# Shaping a minibinder against NMDAR2C

The starting design is an 82-residue minibinder that lays its N-terminal loop and its second and third helices against the N-methyl-D-aspartate receptor NMDAR2C subunit from Roseibacillus persicicus.

Target, possibly a single domain: MNLTAAWVRLCQAARFDNNDYFAALSEAYTRNSLAYHNLAHIEDCLLKYQKFSHLAHDPLAVEFAIWFHDIVYDPKARNNEEQSAVVAKEFLRGHALADSVAELILATRHQEPLGSLDAQLICDIDLSILGSDSPTYHIYAEAIREEYAWVAPDDYKIGRAKVLEDFLSRPRIYQHAEFRKKYERQARLNLKEELNSLSPA

Starting binder: MPIDFYSPRDEEEMRRVAAELEELADRAVRRFAGNSDDERERERMERVLRLLRMALRELESPDFNERFFRVLAGMLKRELEQ

The two are predicted to dock like this:
């Protein structure tokens, strides 16, 4: 995907005069030195949104929310989504979409229940990586491990297992039926396989 | 997908962060000290003040998020270079 062109098209459609800010967004996602939560993750979300944009009630808000939802990501922090929303609101200051974009970003905390169909959509897109083919899932899981390199191996195994068990405990990982059809089965296989590999020696 | 691990603040890191914020504030004072009162410069100064306030509030937060500070600092640097 041409990310510069995608950003320019979004800004034009929203009548938002901040075309030059793509360099700032790109720099924020590349300077973070994160193995997963970087510009490639944003591109993947935007590509999936292209396939599922017919599910959006406010397409411009969803697309802006995708661009900003991980712009603040510190593995050692617990308020990344809140601070990403603050950055988005400052970026969109004065724009009618600013509040709805911030609310959608907050939804990416993945806490149920999700209120709106658009909140469900961005969360399903964000979690679509879980339902990727096995080689792609392994790359994602290794990238997450790398982001938590500061955590001792045994502690990481315990903490990661809890996250995987939480997803597996849910009756449905994905809220939209189209995402469940495409991703649910493979996501559960991937999560179980990784969880098994984390078993204590 | 966040993993809930505890990491206490590093005092050396916090000293470096405070020094960086002080330097950015000093740059802002110099950047706007000699400017005429035109609308675009006033709007830029207001944005810089908001960003400085947010960065200061974050520095003093018990829930300090280094990545958020770095994003704010980058936004500040871009505004000050205009």
């Amino acid at each position: 995907m041409n990310l510069t062109a995608a950003w320019v098209r979004l800004c034009q459609a929203a009548r938002f005069d901040n075309n030059d800010y793509f360099a700032a967004l790109s720099e924020a996602y590349t300077r973070n030195s994160l193995a997963y939560h970087n510009l490639a993750h944003i591109e993947d979300c935007l590509l999936k949104y292209q396939k599922f944009s017919h599910l959006a009630h406010d397409p411009l808000a969803v697309e802006f929310a995708i661009w900003f939802h991980d712009i603040v990501y510190d593995p050692k922090a617990r308020n990344n989504e809140e601070q990403s929303a603050v950055v988005a609101k400052e970026f969109l200051r004065g724009h009618a979409l600013a509040d709805s974009v911030a609310e959608l970003i907050l939804a990416t905390r993945h806490q149920e229940p999700l209120g709106s169909l658009d909140a469900q959509l961005i969360c399903d897109i964000d979690l679509s990586i879980l339902g990727s083919d096995s080689p792609t899932y392994h790359i994602y899981a290794e990238a997450i491990r790398e982001e938590y390199a500061w955590v001792a191996p045994d502690d990481y195994k315990i903490g990661r297992a809890k996250v995987l068990e939480d997803f597996l405990s849910r009756p449905r990982i994905y809220q939209h039926a189209e995402f469940r059809k495409k991703y649910e089965r493979q996501a559960r296989l991937n999560l179980k396989e990784e969880l098994n590999s984390l078993s204590p020696a | 997908m966040p993993i809930d691990f505890y990491s206490p603040r590093d005092e050396e890191e916090m000293r470096r962060v405070a020094a960086e914020l002080e330097e950015l504030a000093d740059r802002a004072v110099r950047r706007f000290a000699g400017n005429s009162d035109d609308e675009r410069e006033r709007e830029r100064m207001e944005r810089v003040l908001r960003l400085l306030r947010m960065a200061l509030r974050e520095l003093e937060s018990p829930d300090f998020n280094e990545r958020f500070f770095r994003v704010l600092a980058g936004m500040l640097k871009r505004e000050l270079e205009q």

In the binder's loop, Ile3 and Phe5 rest against target Tyr148 and Tyr156. On helix 2, Arg50 forms a salt bridge with target Glu90. On helix 3, Phe68 covers target Val72, Gln83, Val86 and Val87, with binder Val71 alongside.

All structures and binding outcomes here are computed, not measured. Each round alters the parent sequence, meaning the best design so far, and is compared with it.

## The charged contacts and their neighbours

Problem: In round 1, what do Ser7Asp, Leu51Phe and Arg67Lys do?

Solution: Predicted affinity falls sharply. Asp7 gains a salt bridge with target Lys76, and Phe51 meets target Glu90. Lys67 hydrogen-bonds to the backbone of target Asn32 but gives up arginine's contact with Val72, while binder Met1 leaves target Tyr140. The lost packing may matter, but the contacts hardly explain so large a drop.

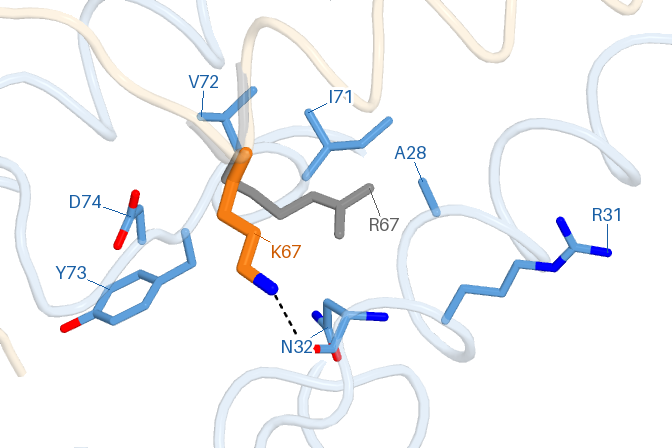
Arg67Lys, with the old side chain gray, the new one orange, and target residues including Asn32, Val72 and Asp74 blue. Only one of the repeated predictions is pictured each time, with dashes for its possible hydrogen bonds; only those that persist from model to model count as bonds in the text.

Problem: How does round 2 fare with Arg50Lys, Phe68Asp and Arg78Gln?

Solution: It scores far below the parent sequence. The binder cannot be placed reliably, so its new contacts are unknown. A plausible cause is Asp68, which offers a charge to target valines previously covered by an aromatic ring.

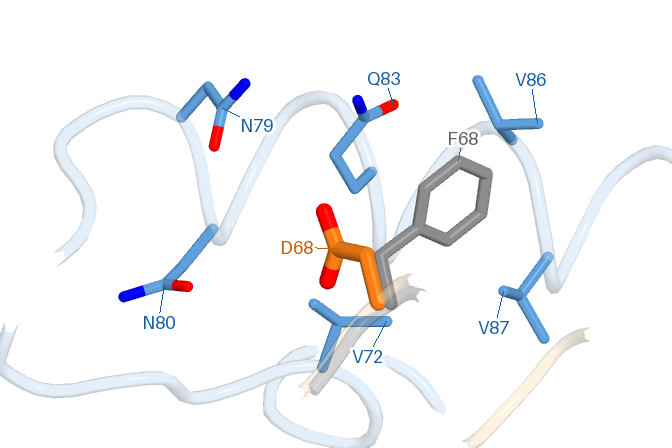
Phe68Asp laid onto the parent's pose, near target Val72, Gln83, Val86 and Val87.

Problem: What follows from Pro2Met and Arg50Glu in round 3?

Solution: The modelled interaction gets much weaker. Binder position 50 trades its salt bridge with target Glu90 for two neighbouring negative charges, which probably repel. Position 2 only grazes the target either way, though binder Ile3 loses its backbone hydrogen bond to target Tyr148.

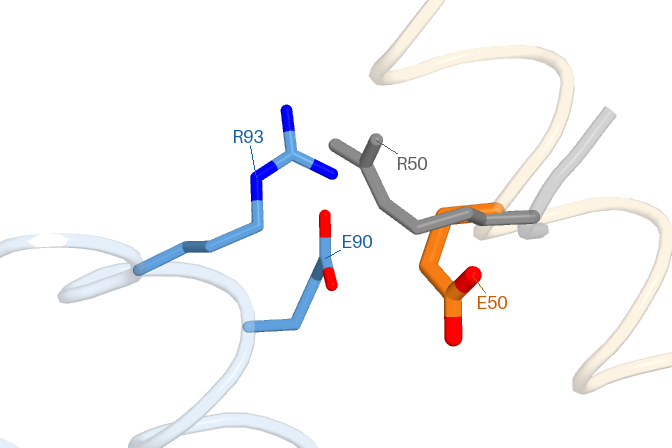
Arg50Glu beside target Glu90 and Arg93.

## Helix 3 and the N-terminal loop

Problem: Round 4 brings Gly74Ile and Lys77Arg. What happens?

Solution: Predicted affinity rises, and both changes enter the parent sequence. Gly74 has no lasting contact, whereas Ile74 lies against target Ala24, Glu27 and Ala28, and binder Arg78 now also reaches target Ala23. Position 77 holds no steady contact in either form, so the likelier contributor is isoleucine covering the small, nonpolar alanines.

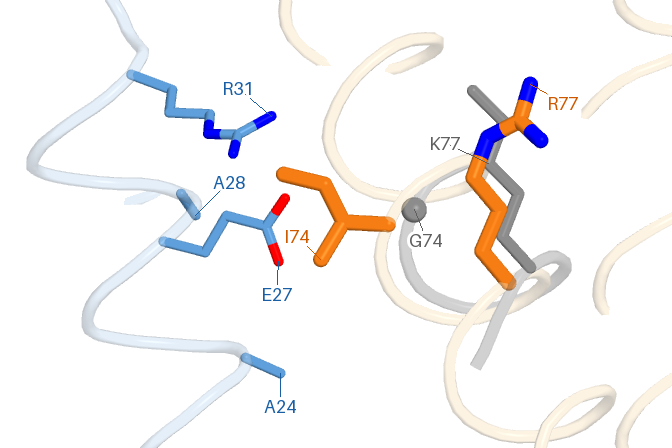
Gly74Ile and Lys77Arg with target Ala24, Glu27, Ala28 and Arg31.

Problem: What comes of Ile3Leu and Tyr6Ser in round 5?

Solution: Predicted binding is about the same, so the parent stays. Leu3 keeps most of isoleucine's packing, exchanging target Gly159 for Val163, but loses the backbone hydrogen bond to target Tyr148. Position 6 only brushes the target as either residue.

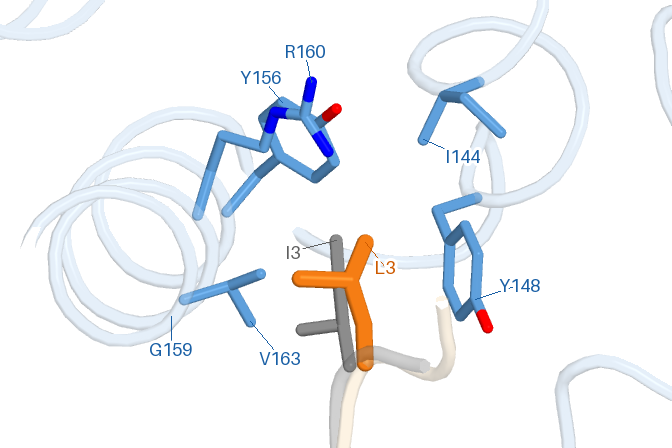
Ile3Leu among target Tyr148, Tyr156, Arg160 and Val163.

Problem: How do Phe68Leu and Val71Ala perform in round 6?

Solution: Predicted affinity decreases greatly, and no dependable bound arrangement emerges. In the parent, these two residues cover a patch including target Ile71, Val72, Val86 and Val87. Both replacements are nonpolar but smaller, suggesting that hydrophobic character alone is not enough.

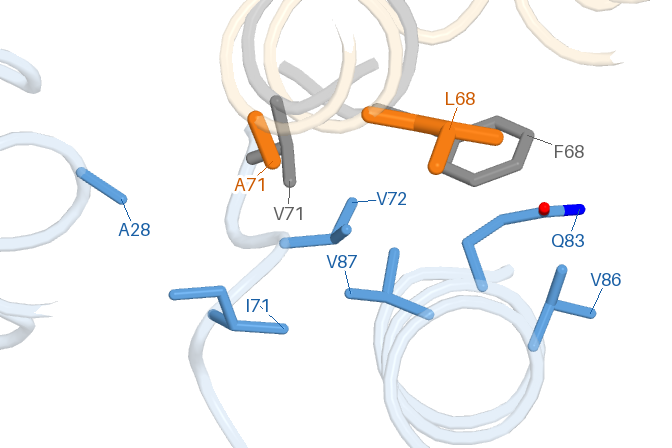
Phe68Leu and Val71Ala with target Ile71, Val72, Val86 and Val87.

Problem: Where do Asp4Gly, Arg67Gln and Arg78His leave round 7?

Solution: It scores about level with the parent sequence, which is retained. Gly4 drops the salt bridge to target Arg78, and Gln67 keeps only target Tyr73 and Asp74. Binder His78 loses the bridge to target Glu27 but touches Tyr21 and Ala24. Neither salt bridge appears essential.

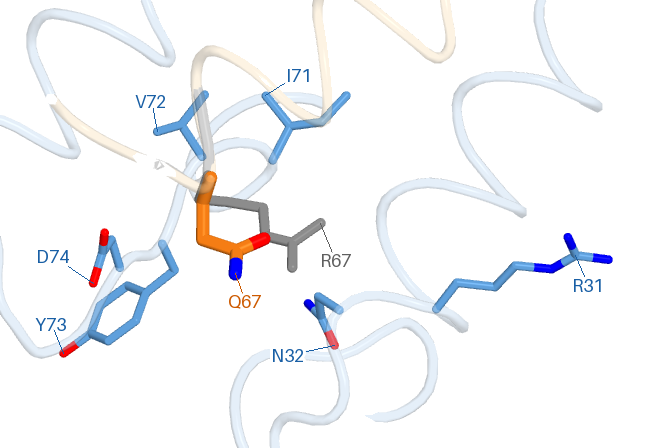
Arg67Gln near target Asn32, Tyr73 and Asp74.

Problem: What is the effect of Phe68Ser and Val71Tyr in round 8?

Solution: Predicted binding is far weaker. Ser68 no longer reaches target Val86 or Val87. Tyr71 gains a hydrogen bond to target Tyr21, but binder Ile74 loses target Ala24 and Ala28, and binder Glu58 loses its hydrogen bond to target Gln83. A ring at 71 apparently cannot stand in for one at 68.

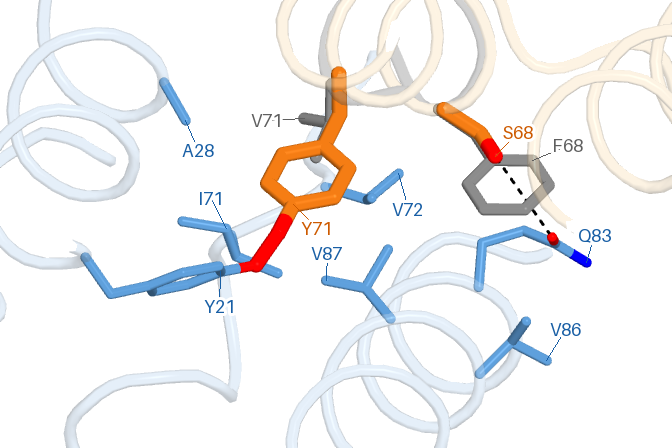
Val71Tyr and Phe68Ser with target Tyr21, Val72, Gln83 and Val87.

Problem: Round 9 combines Ile3Leu, Glu66Leu and Arg67Gln. How does it compare?

Solution: The modelled interaction gets stronger, and all three changes are carried forward. Leu66 keeps the backbone hydrogen bond to target Asp74 while removing a negative charge beside it. Gln67 now hydrogen-bonds to the backbones of target Ala28 and Ile71, and Leu3 again reaches target Val163. Binder Ser7 and Arg9 gain contacts with target Lys76. The changes at 3 and 67 each appeared in a level round, so relief of repulsion at 66 is a reasonable inference, though the combination may matter.

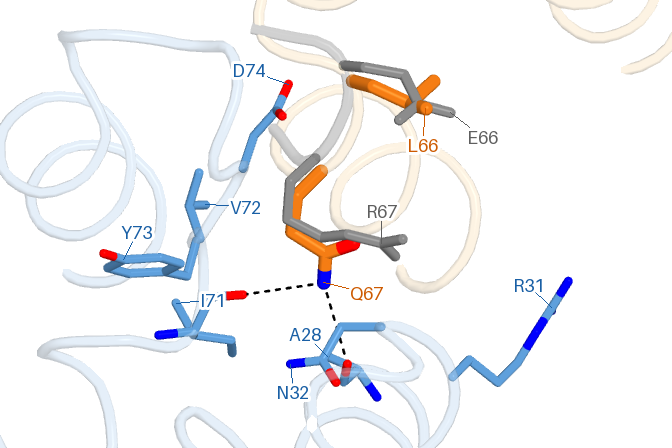
Arg67Gln and Glu66Leu beside target Ala28, Ile71 and Asp74.

Problem: What do Pro2Arg, Leu66Gln and Val71Gln bring in round 10?

Solution: Predicted affinity falls. Arg2 loosens proline's contact with target Arg109, while Gln66 keeps the backbone bond. Gln71 sets a polar amide against target Ile71, Val72 and Val87, probably a poor match, and binder Gln67 loses its hydrogen bond to target Ala28.

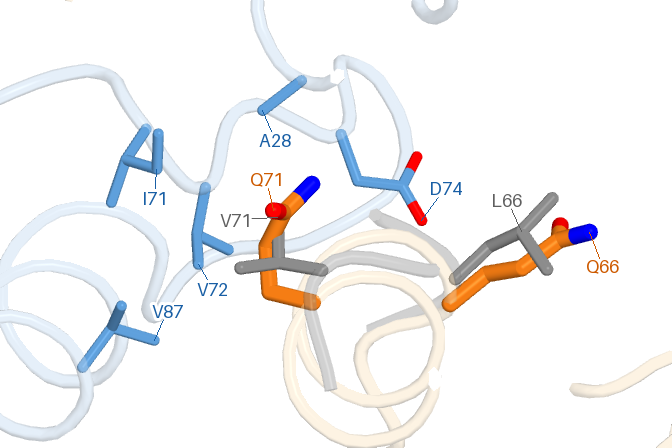
Val71Gln and Leu66Gln with target Ile71, Val72, Asp74 and Val87.

Problem: How does round 11 turn out with Asp4Glu, Gln67Leu and Phe68Leu?

Solution: It scores well below the parent sequence. Glu4 loses the salt bridge to target Arg78, and leucine at 67 cannot make glutamine's side-chain hydrogen bonds. Leu68 falls short of target Val86 and Val87, again suggesting that the patch needs phenylalanine's breadth.

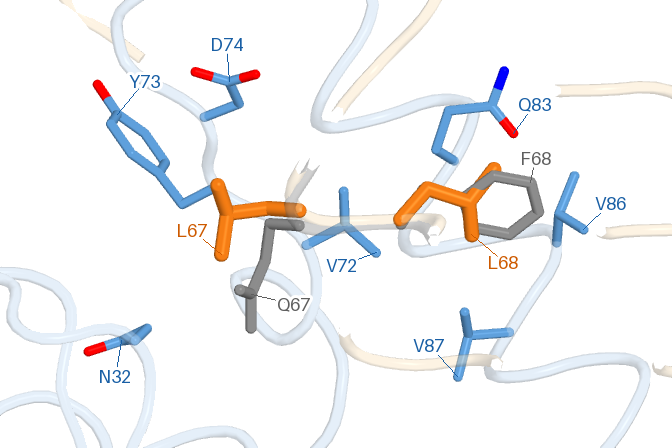
Gln67Leu and Phe68Leu with target Asn32, Val72, Val86 and Val87.

## Helix 2 and the surrounding contacts

Problem: In round 12, what results from Leu51His, Met54Ile and Leu66Met?

Solution: Predicted affinity holds steady, and the parent stays. His51 remains at the fringe of target Glu90, and Ile54 leans on that residue as methionine does. Met66 preserves the bond to target Asp74, which uses the binder's backbone.

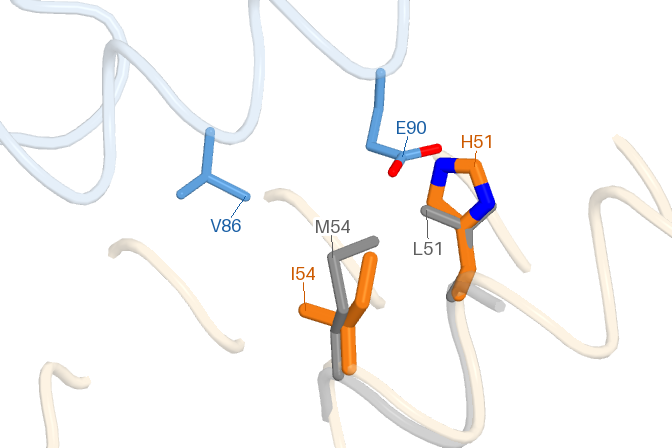
Met54Ile and Leu51His near target Val86 and Glu90.

Problem: What about Tyr6Gln and Ser7Gln in round 13?

Solution: The modelled interaction is essentially unchanged, and neither change is kept. Gln6 adds a hydrogen bond to target Arg78, and Gln7 adds one to target Lys76. Such bonds may do little more than replace those with water.

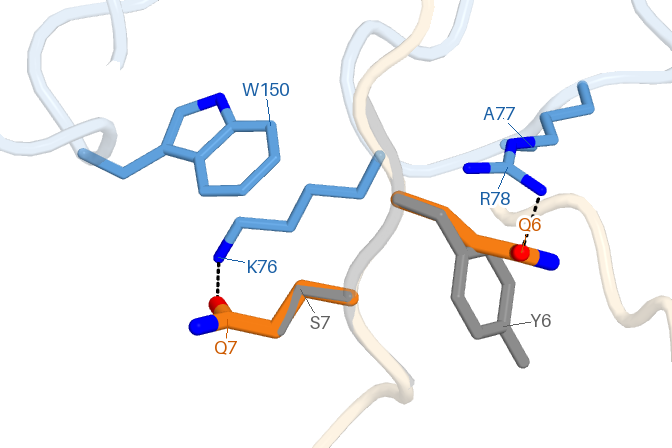
Ser7Gln and Tyr6Gln with target Lys76, Arg78 and Trp150.

Problem: Round 14 introduces Arg9Gln, Met54Glu and Phe68Gln. What follows?

Solution: Predicted binding is weaker. Gln9 loses the salt bridge to target Asp74, and Glu54 shifts from target Glu90 to Val86. Gln68 hydrogen-bonds to target Gln83 but lets go of Val86 and Val87, a trade that probably does not repay the lost nonpolar contact.

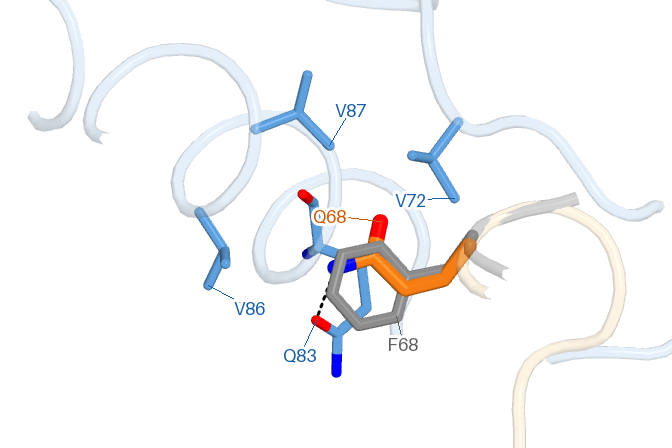
Phe68Gln facing target Val72, Gln83, Val86 and Val87.

Problem: How do Leu51Phe, Asp63Thr and Gln67Leu fare in round 15?

Solution: The variant scores on a par with the parent sequence and is not adopted. Phe51 settles against target Glu90, and Thr63 keeps the backbone bond to target Asn79. Leu67 loses glutamine's hydrogen bonds, while binder Met75 gains target Phe91. Tolerance of Gln67Leu here points toward Phe68Leu as the main cost in round 11.

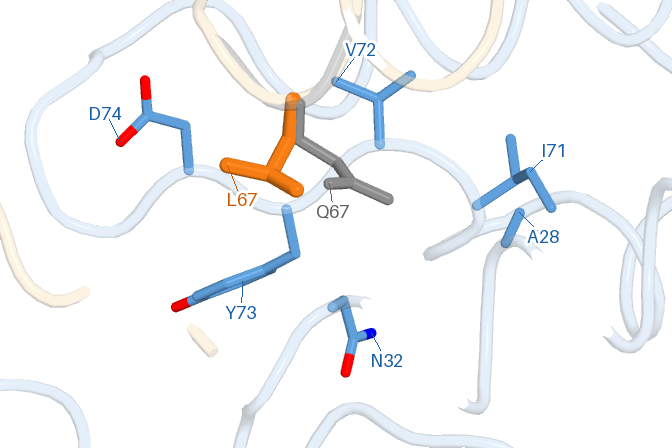
Gln67Leu near target Ala28, Asn32, Tyr73 and Asp74.

## The nonpolar patches

Problem: What do Leu3Trp, Phe64Leu and Ile74Glu do in round 16?

Solution: Predicted affinity decreases. Trp3 keeps leucine's partners and adds target Ile144, while position 64 is marginal to begin with. Glu74 abandons the packing against target Ala24 and Ala28 and brings a negative charge near target Glu27, making it the likeliest cause.

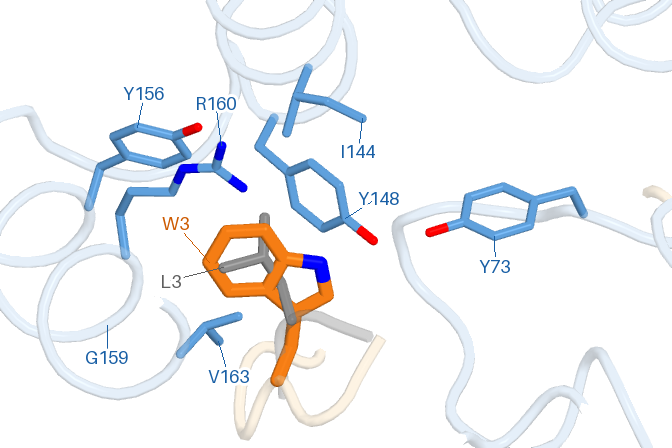
Leu3Trp among target Ile144, Tyr148, Tyr156 and Val163.

Problem: Where do Met1Leu, Arg9His and Ile74Val take round 17?

Solution: Predicted binding stays much the same, as does the parent's place as the working design. Leu1 adds target Leu127 and Leu130, and His9 replaces the salt bridge to target Asp74 with a hydrogen bond. Val74 still touches target Ala24 and Glu27, so a smaller branched side chain seems adequate.

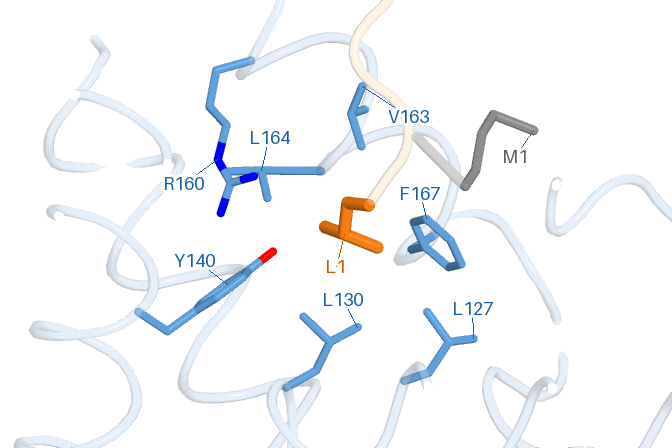
Met1Leu, with the old binder laid onto the new pose, near target Leu127, Leu130 and Phe167.

Problem: What happens with Glu58Thr, Leu66Pro and Phe68Val in round 18?

Solution: The modelled interaction gets far weaker. Thr58 loses the hydrogen bond to target Gln83. Pro66, which has no backbone amide hydrogen, loses the bond to target Asp74, and binder Arg9 loses its salt bridge there too. Val68 misses target Val86 and Val87. Any of these losses could contribute.

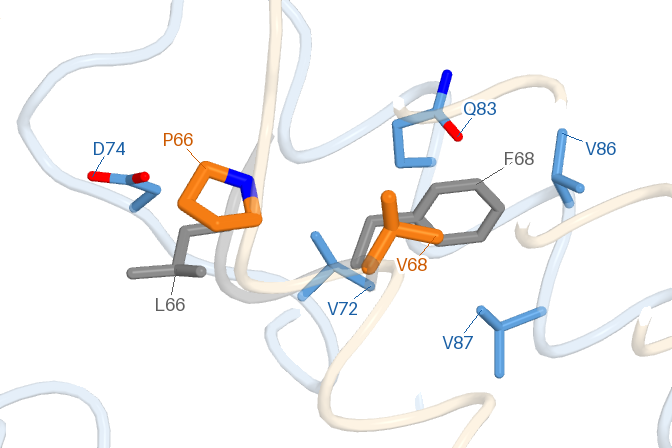
Phe68Val and Leu66Pro with target Asp74, Gln83, Val86 and Val87.

## The whole interface

The best design comes from round 9. It carries Ile3Leu, Glu66Leu, Arg67Gln, Gly74Ile and Lys77Arg, scores above the start and has a confidently predicted interface.

Final binder: MPLDFYSPRDEEEMRRVAAELEELADRAVRRFAGNSDDERERERMERVLRLLRMALRELESPDFNLQFFRVLAIMLRRELEQ

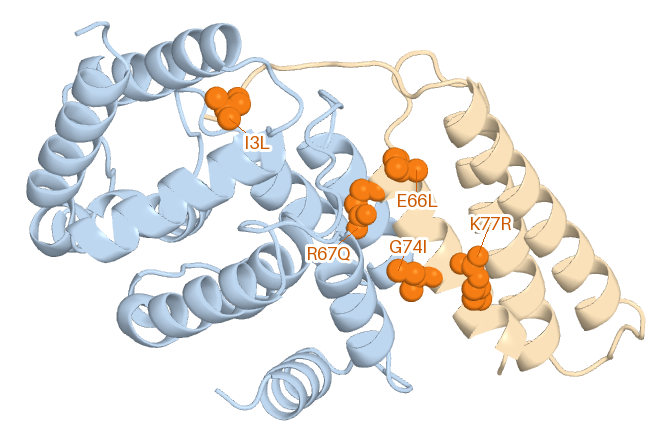
The final complex, with the target pale blue, the binder pale orange and side chains that differ from the start as orange spheres.

The predictions favor a nonpolar face on binder helix 3: Phe68 spanning target Val72, Val86 and Val87, a compact Val71 beside it, and isoleucine or valine at 74 against target Ala24. Every round replacing Phe68 or Val71 scores lower, although neither is ever changed alone. Near target Asp74, they favor an uncharged binder residue 66 that can make the backbone hydrogen bond. Glutamine suits binder position 67, though leucine is tolerated.

Elsewhere, the favored designs keep binder Arg50 opposite target Glu90, and leucine or isoleucine at 3 against target Tyr148 and Tyr156, alongside binder Phe5, which is never varied. Binder positions 6, 51 and 54 appear more permissive. The predictions argue against acidic side chains at binder positions 50, 66 and 74, which all face target acids, and against proline at 66 or smaller or polar replacements at 68 and 71.